# Fitting a nanobody to a DUF402 protein

The chemical problem at this site was to satisfy several kinds of surface at once. The target, a DUF402 domain-containing protein from Paenibacillus, presented loops rich in basic residues, strands lined with hydrophobic side chains, and a helix carrying glutamates. Every structure here, and every gain, loss or tie in binding, was computed rather than measured.

Target sequence: MKQKIANRPHWSRIVQKRYYQRNVNDDVFEGYVSFLCLDKVREPLFVQYAEERICIAADGYTWLMLFPANRHHSITVMLDTQDQVLQWYFDIIKHMELNDEGVPVIHDLYLDLVLLPGGSYHILDEEELQEALDNGTIGTEDYEMAVQELESVRQSIENGNNPYVLHVQKYVELLRECRSI

Starting nanobody: QVQLVESGGGLVQAGDSLRLACAASGITSSLPAMGWFRQAPGKEREYIARIYTSDGSTYYADSVKGRYTISRDNAKNTAYLQMNSLKPEDTANYYCAAIEDYLFKKQESFYDYWGQGTQVTVSS

Computed backbone of the complex, before any changes:
């Protein structure tokens, strides 16, 4: 099972970091909010989406992560040095759990969607899910759940109803409070 | 420091097979994924294949499906690329690459480490 750990303990691109985590239960979701402050990176990370090139990791950037409990998605919001949203990265997941240190760990189901502030979105690595089904790494139930969850996320974005997009500033303010303590 | 060293390149005839190896050293933790890319003269670098450490799952570019096989020896931190039925258009410099944090690496641009490359030349 592919895993992503919220504080990125093995990613040496991050030379210096701070990590904050809060349990939340509000009108948007119940679960965890994590903030990974990228104080110093070895080199900036650029990504290309069609005609757009975006820097998603650089000195002073923050990765704001939302881990809704009992859902099949998680969200990483990349913030620049002025806490402006660079992108929303939606992971489709089997589940989220806490490791022995209490840090969220997601179990990935291959599908991802990236939303850019201008409103365009991109679905990533769709063929990986099919190959995982074909080679027996996942079963039909996991495959169908992943496809259905991605479609639900996509429709919420197209309809303007995605709660993590609509309410992102609530969690940016929480980040500022965490940094003040 | 993680270092990737490719080996096994060379000059072969069309229809031949060749096996590339990529040895990873300086690892402080496991590498979640390793992959192969190639760059023909005057062209952009092209994704070939990827293998995940956790479940051994493999993914291939359409241009090489059915002819190339990626495998990995986790104990040696070495990835292999078996290339069969080689064609002159497979002529390229072949690069090994590795991902340190694998959920984000679903975009191939996120490979954290790269080898120096090994040349494969396929004559007609």
């Amino acid at each position: 099972m592919k895993q992503k750990i919220a504080n990125r303990p093995h990613w040496s691109r991050i030379v210096q970091k701070r990590y904050y985590q809060r349990n939340v239960n509000d009108d948007v979701f119940e679960g965890y909010v994590s903030f990974l402050c990228l104080d110093k990176v070895r080199e900036p990370l650029f990504v290309q989406y069609a005609e757009e090139r975006i820097c998603i990791a650089a000195d002073g950037y923050t990765w704001l992560m939302l881990f809704p409990a009992n859902r099949h998605h998680s969200i990483t919001v990349m913030l620049d040095t002025q806490d402006q949203v660079l992108q929303w990265y939606f992971d489709i997941i089997k589940h989220m759990e806490l490791n022995d240190e209490g840090v969220p760990v997601i179990h990935d189901l291959y599908l991802d969607l990236v939303l850019l502030p201008g409103g365009s979105y991109h679905i990533l690595d769709e063929e990986e899910l099919q190959e995982a089904l074909d080679n027996g790494t996942i079963g039909t139930e996991d495959y169908e759940m992943a496809v259905q969850e991605l479609e639900s996320v996509r429709q919420s974005i197209e309809n303007g109803n995605n709660p993590y997009v609509l309410h992102v500033q609530k969690y940016v303010e929480l980040l500022r409070e965490c940094r003040s303590i | 420091q993680v270092q990737l060293v490719e080996s096994g390149g060379g000059l072969v005839q069309a229809g031949d097979s060749l096996r590339l190896a990529c040895a990873a050293s300086g690892i402080t933790s496991s590498l979640p994924a390793m992959g192969w890319f190639r760059q023909a003269p005057g062209k952009e670098r092209e994704y070939i294949a990827r293998i995940y450490t956790s479940d051994g799952s493999t993914y291939y570019a359409d241009s090489v499906k059915g002819r190339y096989t990626i495998s990995r020896d986790n104990a040696k931190n070495t990835a292999y690329l078996q290339m069969n039925s080689l064609k002159p258009e497979d002529t390229a410099n072949y690069y090994c690459a590795a991902i340190e944090d694998y959920l984000f690496k679903k975009q191939e641009s996120f490979y954290d480490y790269w080898g120096q490359g090994t040349q494969v030349t396929v004559s007609s």

Numbering ran sequentially along each chain, with no antibody scheme. Each mutant was built on the best design so far, called the reference, and compared with it.

## The CDR2 and CDR3 contacts

As a result of Y59W and D101Y, much predicted affinity was lost. The nanobody's Y59, in CDR2, had rested against the target's helical E128 and E131. D101, in CDR3, had packed against the target's R8 and W11 and formed a salt bridge with that arginine. Tyrosine removed the charge and both substitutions added bulk, but the mutant had no reliable pose to show which mattered.

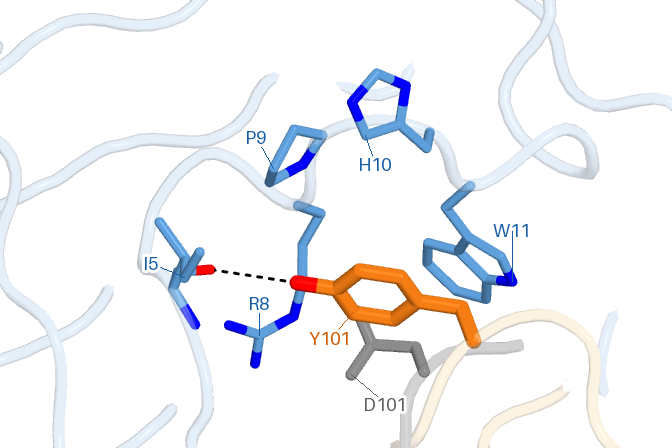
D101Y near the target's R8, H10 and W11, with the old side chain gray, the new one orange and target residues blue. Throughout, dashed lines are the polar contacts of just the one model drawn; the text goes by what most predictions agree on, which may be fewer bonds.

The combination of Y52Q, D101M, K105W and S109L hurt predicted binding badly. In CDR2, Y52 had hydrogen-bonded to the target's K2 and E128, while CDR3's K105 and S109 had only grazed the target's K2 and F46, respectively. Methionine could not replace the charge of D101, although with so many changes and no trustworthy placement, that was only one possible cause.

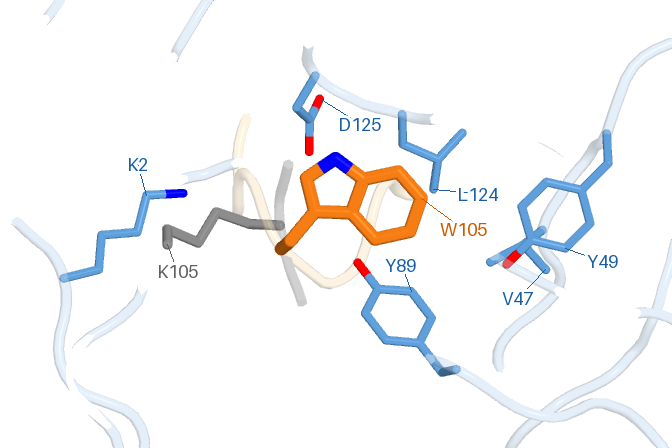
K105W with the target's K2, Y89, L124 and D125.

For K106T with S109E, the computation gave far weaker binding. These CDR3 residues had made only glancing contact, K106 with the target's D125 and S109 with its F46. Losing a lysine and adding a glutamate made the loop more negative, but the old contacts did not explain why the model could no longer place the nanobody.

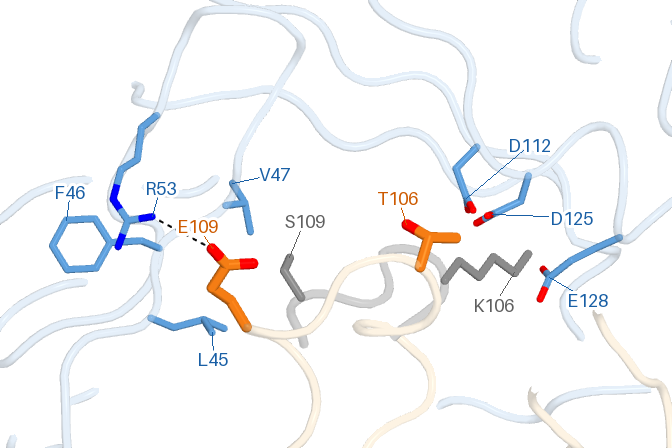
S109E and K106T with the target's F46, R53, D125 and E128.

Evaluated next, the D55H and F110Y mutant was predicted to bind much more weakly than the reference. D55, in CDR2, had hydrogen-bonded to the target's Y110 and touched its T137. The nanobody's F110 had lain on the target's L45, V47 and I56, a greasy patch where a hydroxyl might lack a partner. The pose was uncertain, and neither substitution was tested alone.

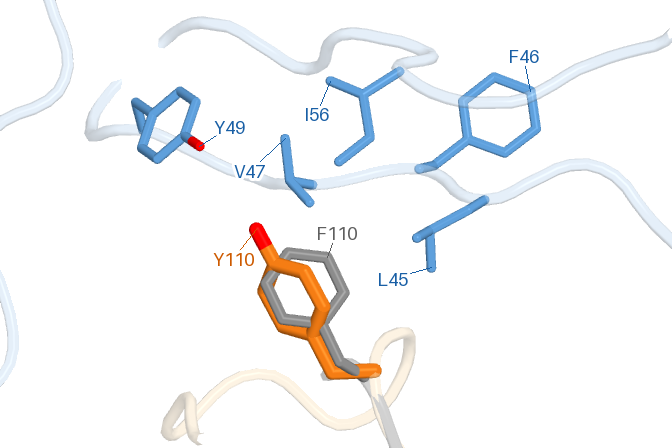
F110Y beside the target's L45, V47 and I56.

## CDR3 along the target's loops and strands

The predicted outcome of E100N, Y102D, F104Q and Q107I was a large loss. E100 had hydrogen-bonded to the target's S12, including its backbone. Y102 had packed against the target's K2 and Q3, F104 had met its Y89, and Q107 had brushed its V47 and Q48. Trading aromatic rings for smaller polar groups plausibly cost packing, though no dependable complex emerged to confirm it.

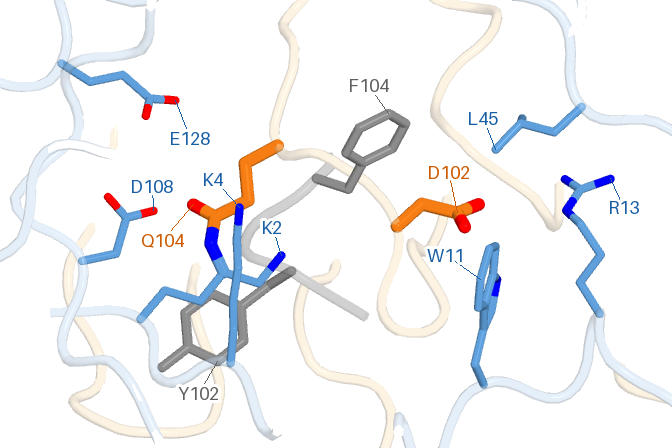
F104Q and Y102D with target residues including K2, K4, W11 and R13.

With L103Y and D112W, modelled affinity fell steeply. L103 had just reached the target's Y89, and the nanobody's D112 had hydrogen-bonded to the target's W11. Tryptophan offered no equivalent of the carboxylate and needed much more room. That was a reasonable suspect, but the mutant's position remained unresolved.

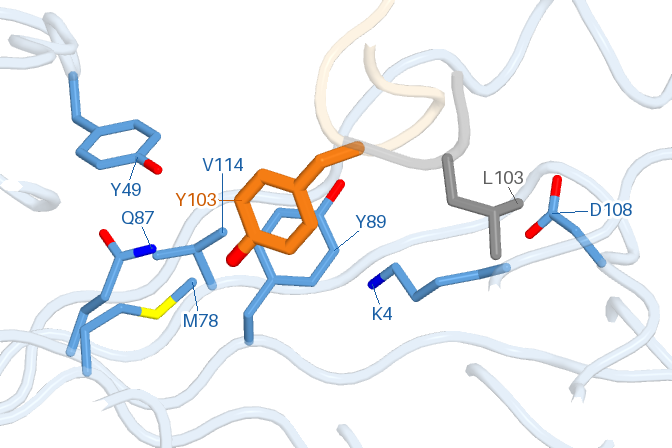
L103Y laid onto the earlier design's pose, near the target's Y49, Q87 and Y89.

Together, F104Q, K105E, Q107W and D112W did heavy damage to predicted binding. The mutant gave up the F104 ring that had met the target's Y89 and the D112 carboxylate that had met its W11. It also reversed the charge at binder position 105 and enlarged position 107, both previously light contacts. Again there was no credible pose, and no single substitution could be blamed.

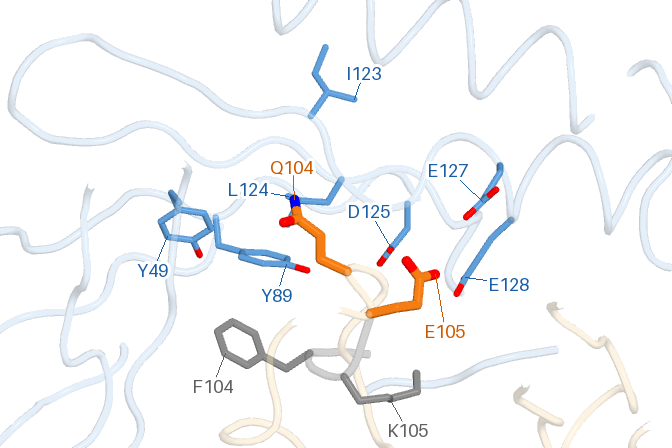
F104Q and K105E laid onto the earlier design's pose, near the target's Y89, L124, D125 and E128.

For D101N alone, computed binding was far weaker. Asparagine is nearly the same size and shape as aspartate but is neutral, so it could not keep the salt bridge with the target's R8. The model failed to settle on a complex, and this time a single substitution was responsible. The likely inference was that the charge itself mattered.

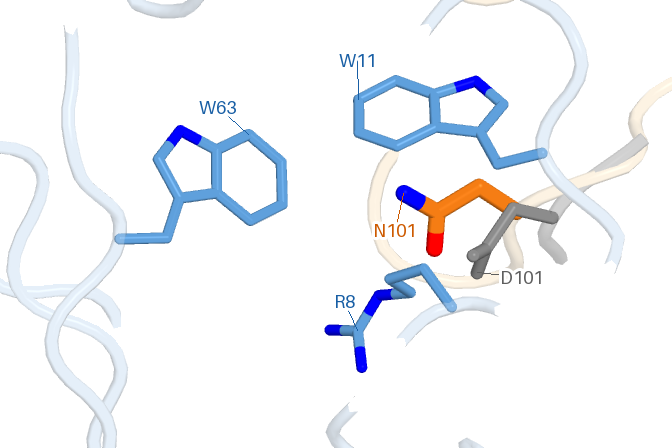
D101N with the target's R8, W11 and W63.

## CDR2 at the target's N-terminus

The S54D mutant was predicted to bind more strongly than the reference, and replaced it. S54 had skimmed the target's M1 and K2, and the aspartate skimmed only M1. Elsewhere, the nanobody's D55 lost its packing with the target's T137, and Y102 its packing with the target's Q3. A negative charge might have suited the positive N-terminus, but the contacts themselves did not explain the gain.

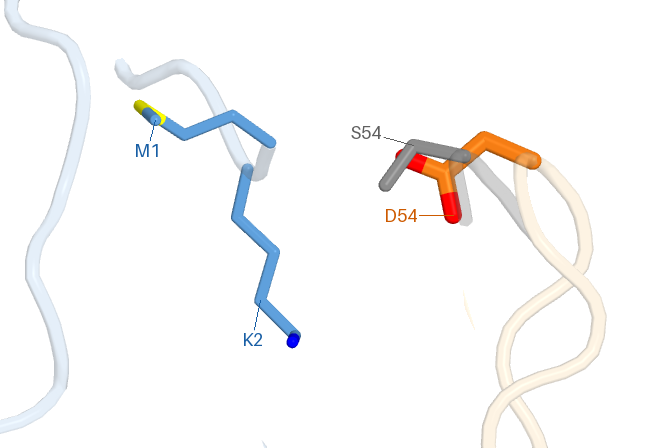
S54D beside the target's M1 and K2.

## CDR3 between the arginines and the hydrophobic strands

The outcome of S109P was a predicted loss. In the new reference, S109 hydrogen-bonded through its backbone to the target's R13, and also bonded to the backbone of the target's F46. Proline has neither a hydroxyl nor a backbone NH, and it restricts the shape of a loop. It may have disturbed this arrangement, although the mutant could not be placed reliably.

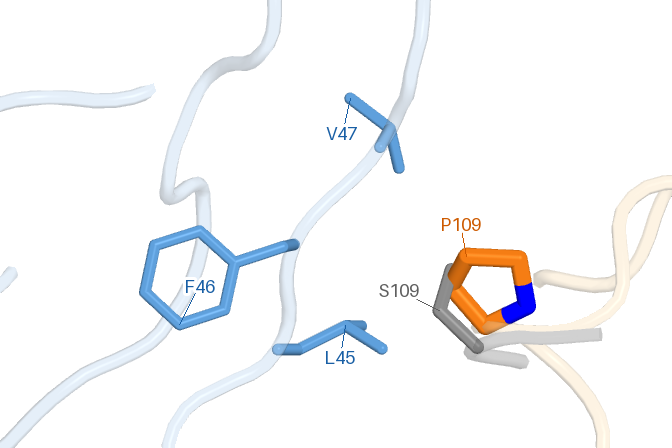
S109P near the target's L45, F46 and V47.

As a result of D101Y, now on its own, predicted affinity was lost. Tyrosine still packed against the target's R8 and W11, but the salt bridge with R8 became a hydrogen bond. The nanobody's S29 gained contact with the target's H10, while F104 lost contact with the target's I56. As with asparagine, a neutral side chain seemed a poor replacement for the carboxylate.

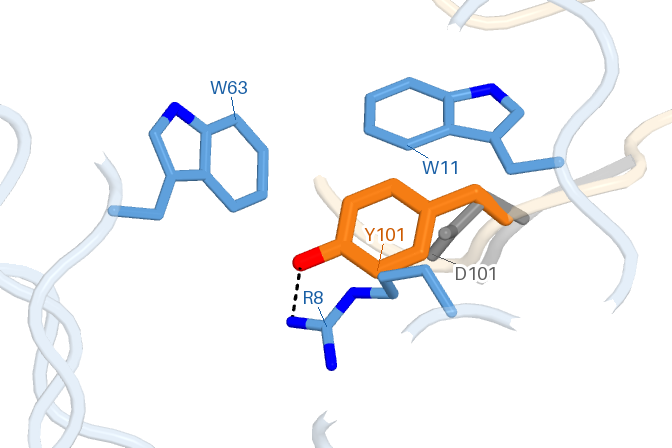
D101Y with the target's R8, W11 and W63.

The F104Y and D112S pair hurt modelled binding. F104 had nestled among the target's I56, Y89, V114 and L124, whereas the tyrosine held no lasting contact. The nanobody's D112 had formed salt bridges with the target's R13 and R42 as well as its hydrogen bond to W11, and serine merely grazed R42. Both contact regions suffered, so the cause could not be assigned from this mutant.

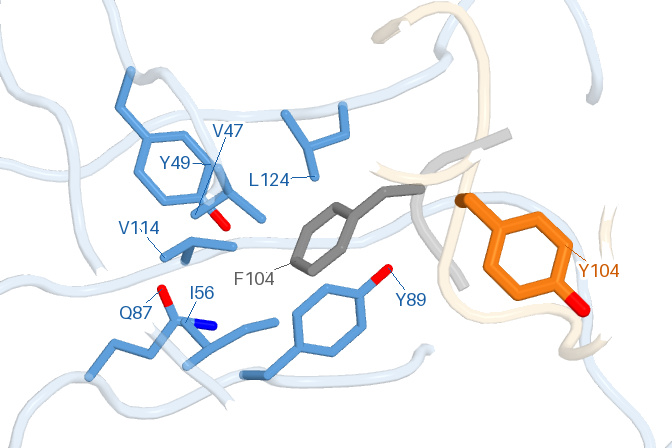
F104Y among the target's Y49, I56, Q87, Y89 and L124.

For P32V, T58A, D101E and F104Y, the computation gave tighter binding, and this mutant became the reference. Position 32, in CDR1, had no stable target contact before or after, and position 58, in CDR2, stayed at the fringe of the target's E131. E101 preserved the salt bridge with the target's R8 and the packing with R8 and W11. Y104 now packed against the target's V47, Y49, Y89 and L124 and hydrogen-bonded to Y49 and Q87.

The nanobody's Y52 also gained packing with the target's E128, and Y102 a backbone hydrogen bond to its K4, while E100 and K106 lost packing with the target's S12 and E127, respectively. No substitution could take sole credit. Still, tyrosine evidently could fit at 104, which cast suspicion on D112S in the previous mutant.

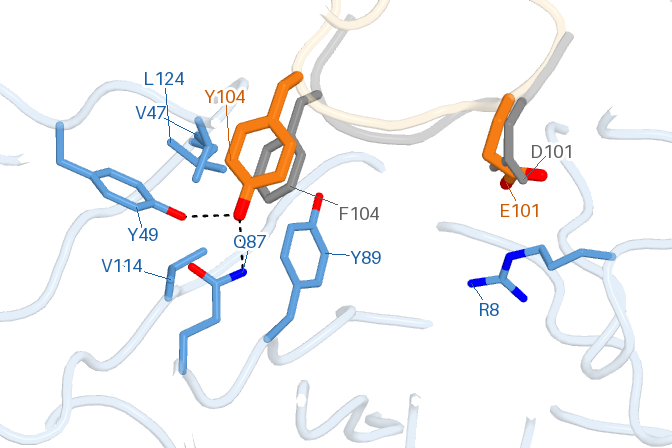
F104Y and D101E with the target's R8, Y49, Q87 and Y89.

## The flanks of the CDR3 interface

With I99A and K105L, the nanobody was predicted to bind far more strongly than the reference, and both were carried forward. Position 99 had no persistent target contact in either form. K105 had by then formed salt bridges with the target's D125 and E128, and leucine kept no regular contact at all. The nanobody also lost D55's salt bridge with the target's K2, Q107's packing with its V47, and S109's hydrogen bond to its F46 backbone. These losses could not explain the gain. A more favorable CDR3 conformation was one untested possibility.

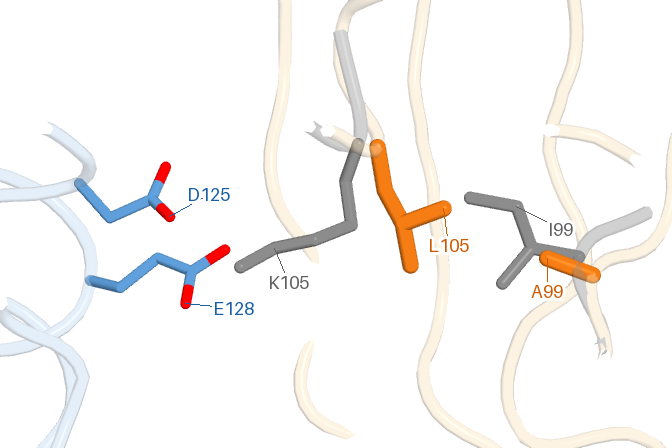
K105L and I99A with the target's D125 and E128.

The predicted outcome of S109E was essentially no change, so the reference stayed. Glutamate kept the backbone hydrogen bond to the target's R13, packed against its F46, bonded to that residue's backbone, and formed a salt bridge with the target's R53. Meanwhile, the nanobody's E101 lost packing with the target's R8, and D112 lost its salt bridge with the target's R13. The gains and losses may have cancelled.

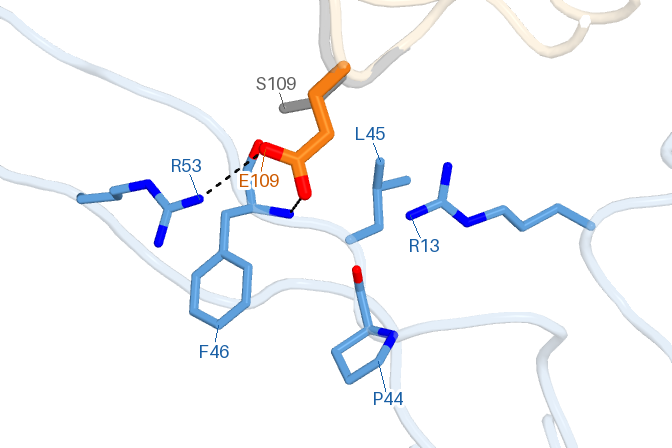
S109E with the target's R13, F46 and R53.

## What the target wanted

The best design carried P32V, S54D, T58A, I99A, D101E, F104Y and K105L. It had a confidently modelled interface and was predicted to bind far better than the starting nanobody.

Final nanobody: QVQLVESGGGLVQAGDSLRLACAASGITSSLVAMGWFRQAPGKEREYIARIYTDDGSAYYADSVKGRYTISRDNAKNTAYLQMNSLKPEDTANYYCAAAEEYLYLKQESFYDYWGQGTQVTVSS

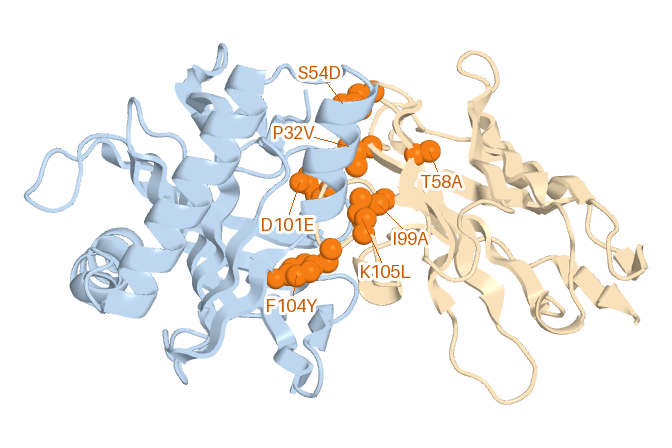
The final complex, with the target pale blue, the nanobody pale orange and the side chains that differ from the start as orange spheres.

The predictions favored acidic CDR3 residues facing the target's basic loops. The clearest case was aspartate or glutamate at binder position 101, against the target's R8. D112 engaged the target's W11 and R13, and E100 its S12, though neither was changed alone.

On the strands, the favored design placed the nanobody's F110 on the target's L45, F46, V47 and I56, and L103 on its W63 and Y89. Y104 combined aromatic packing with hydrogen bonds to the target's Y49 and Q87. Near the helix, the nanobody's R50, Y52 and Y59 gathered around the target's E128, and K106 paired with its E127.

The predictions argued against neutral residues at binder position 101 and proline at 109, and more tentatively against removing the carboxylate at 112 or the ring at 104. They also gave no reason to chase every salt bridge: the largest modelled gain came as K105's were lost, while adding one at 109 brought no net benefit.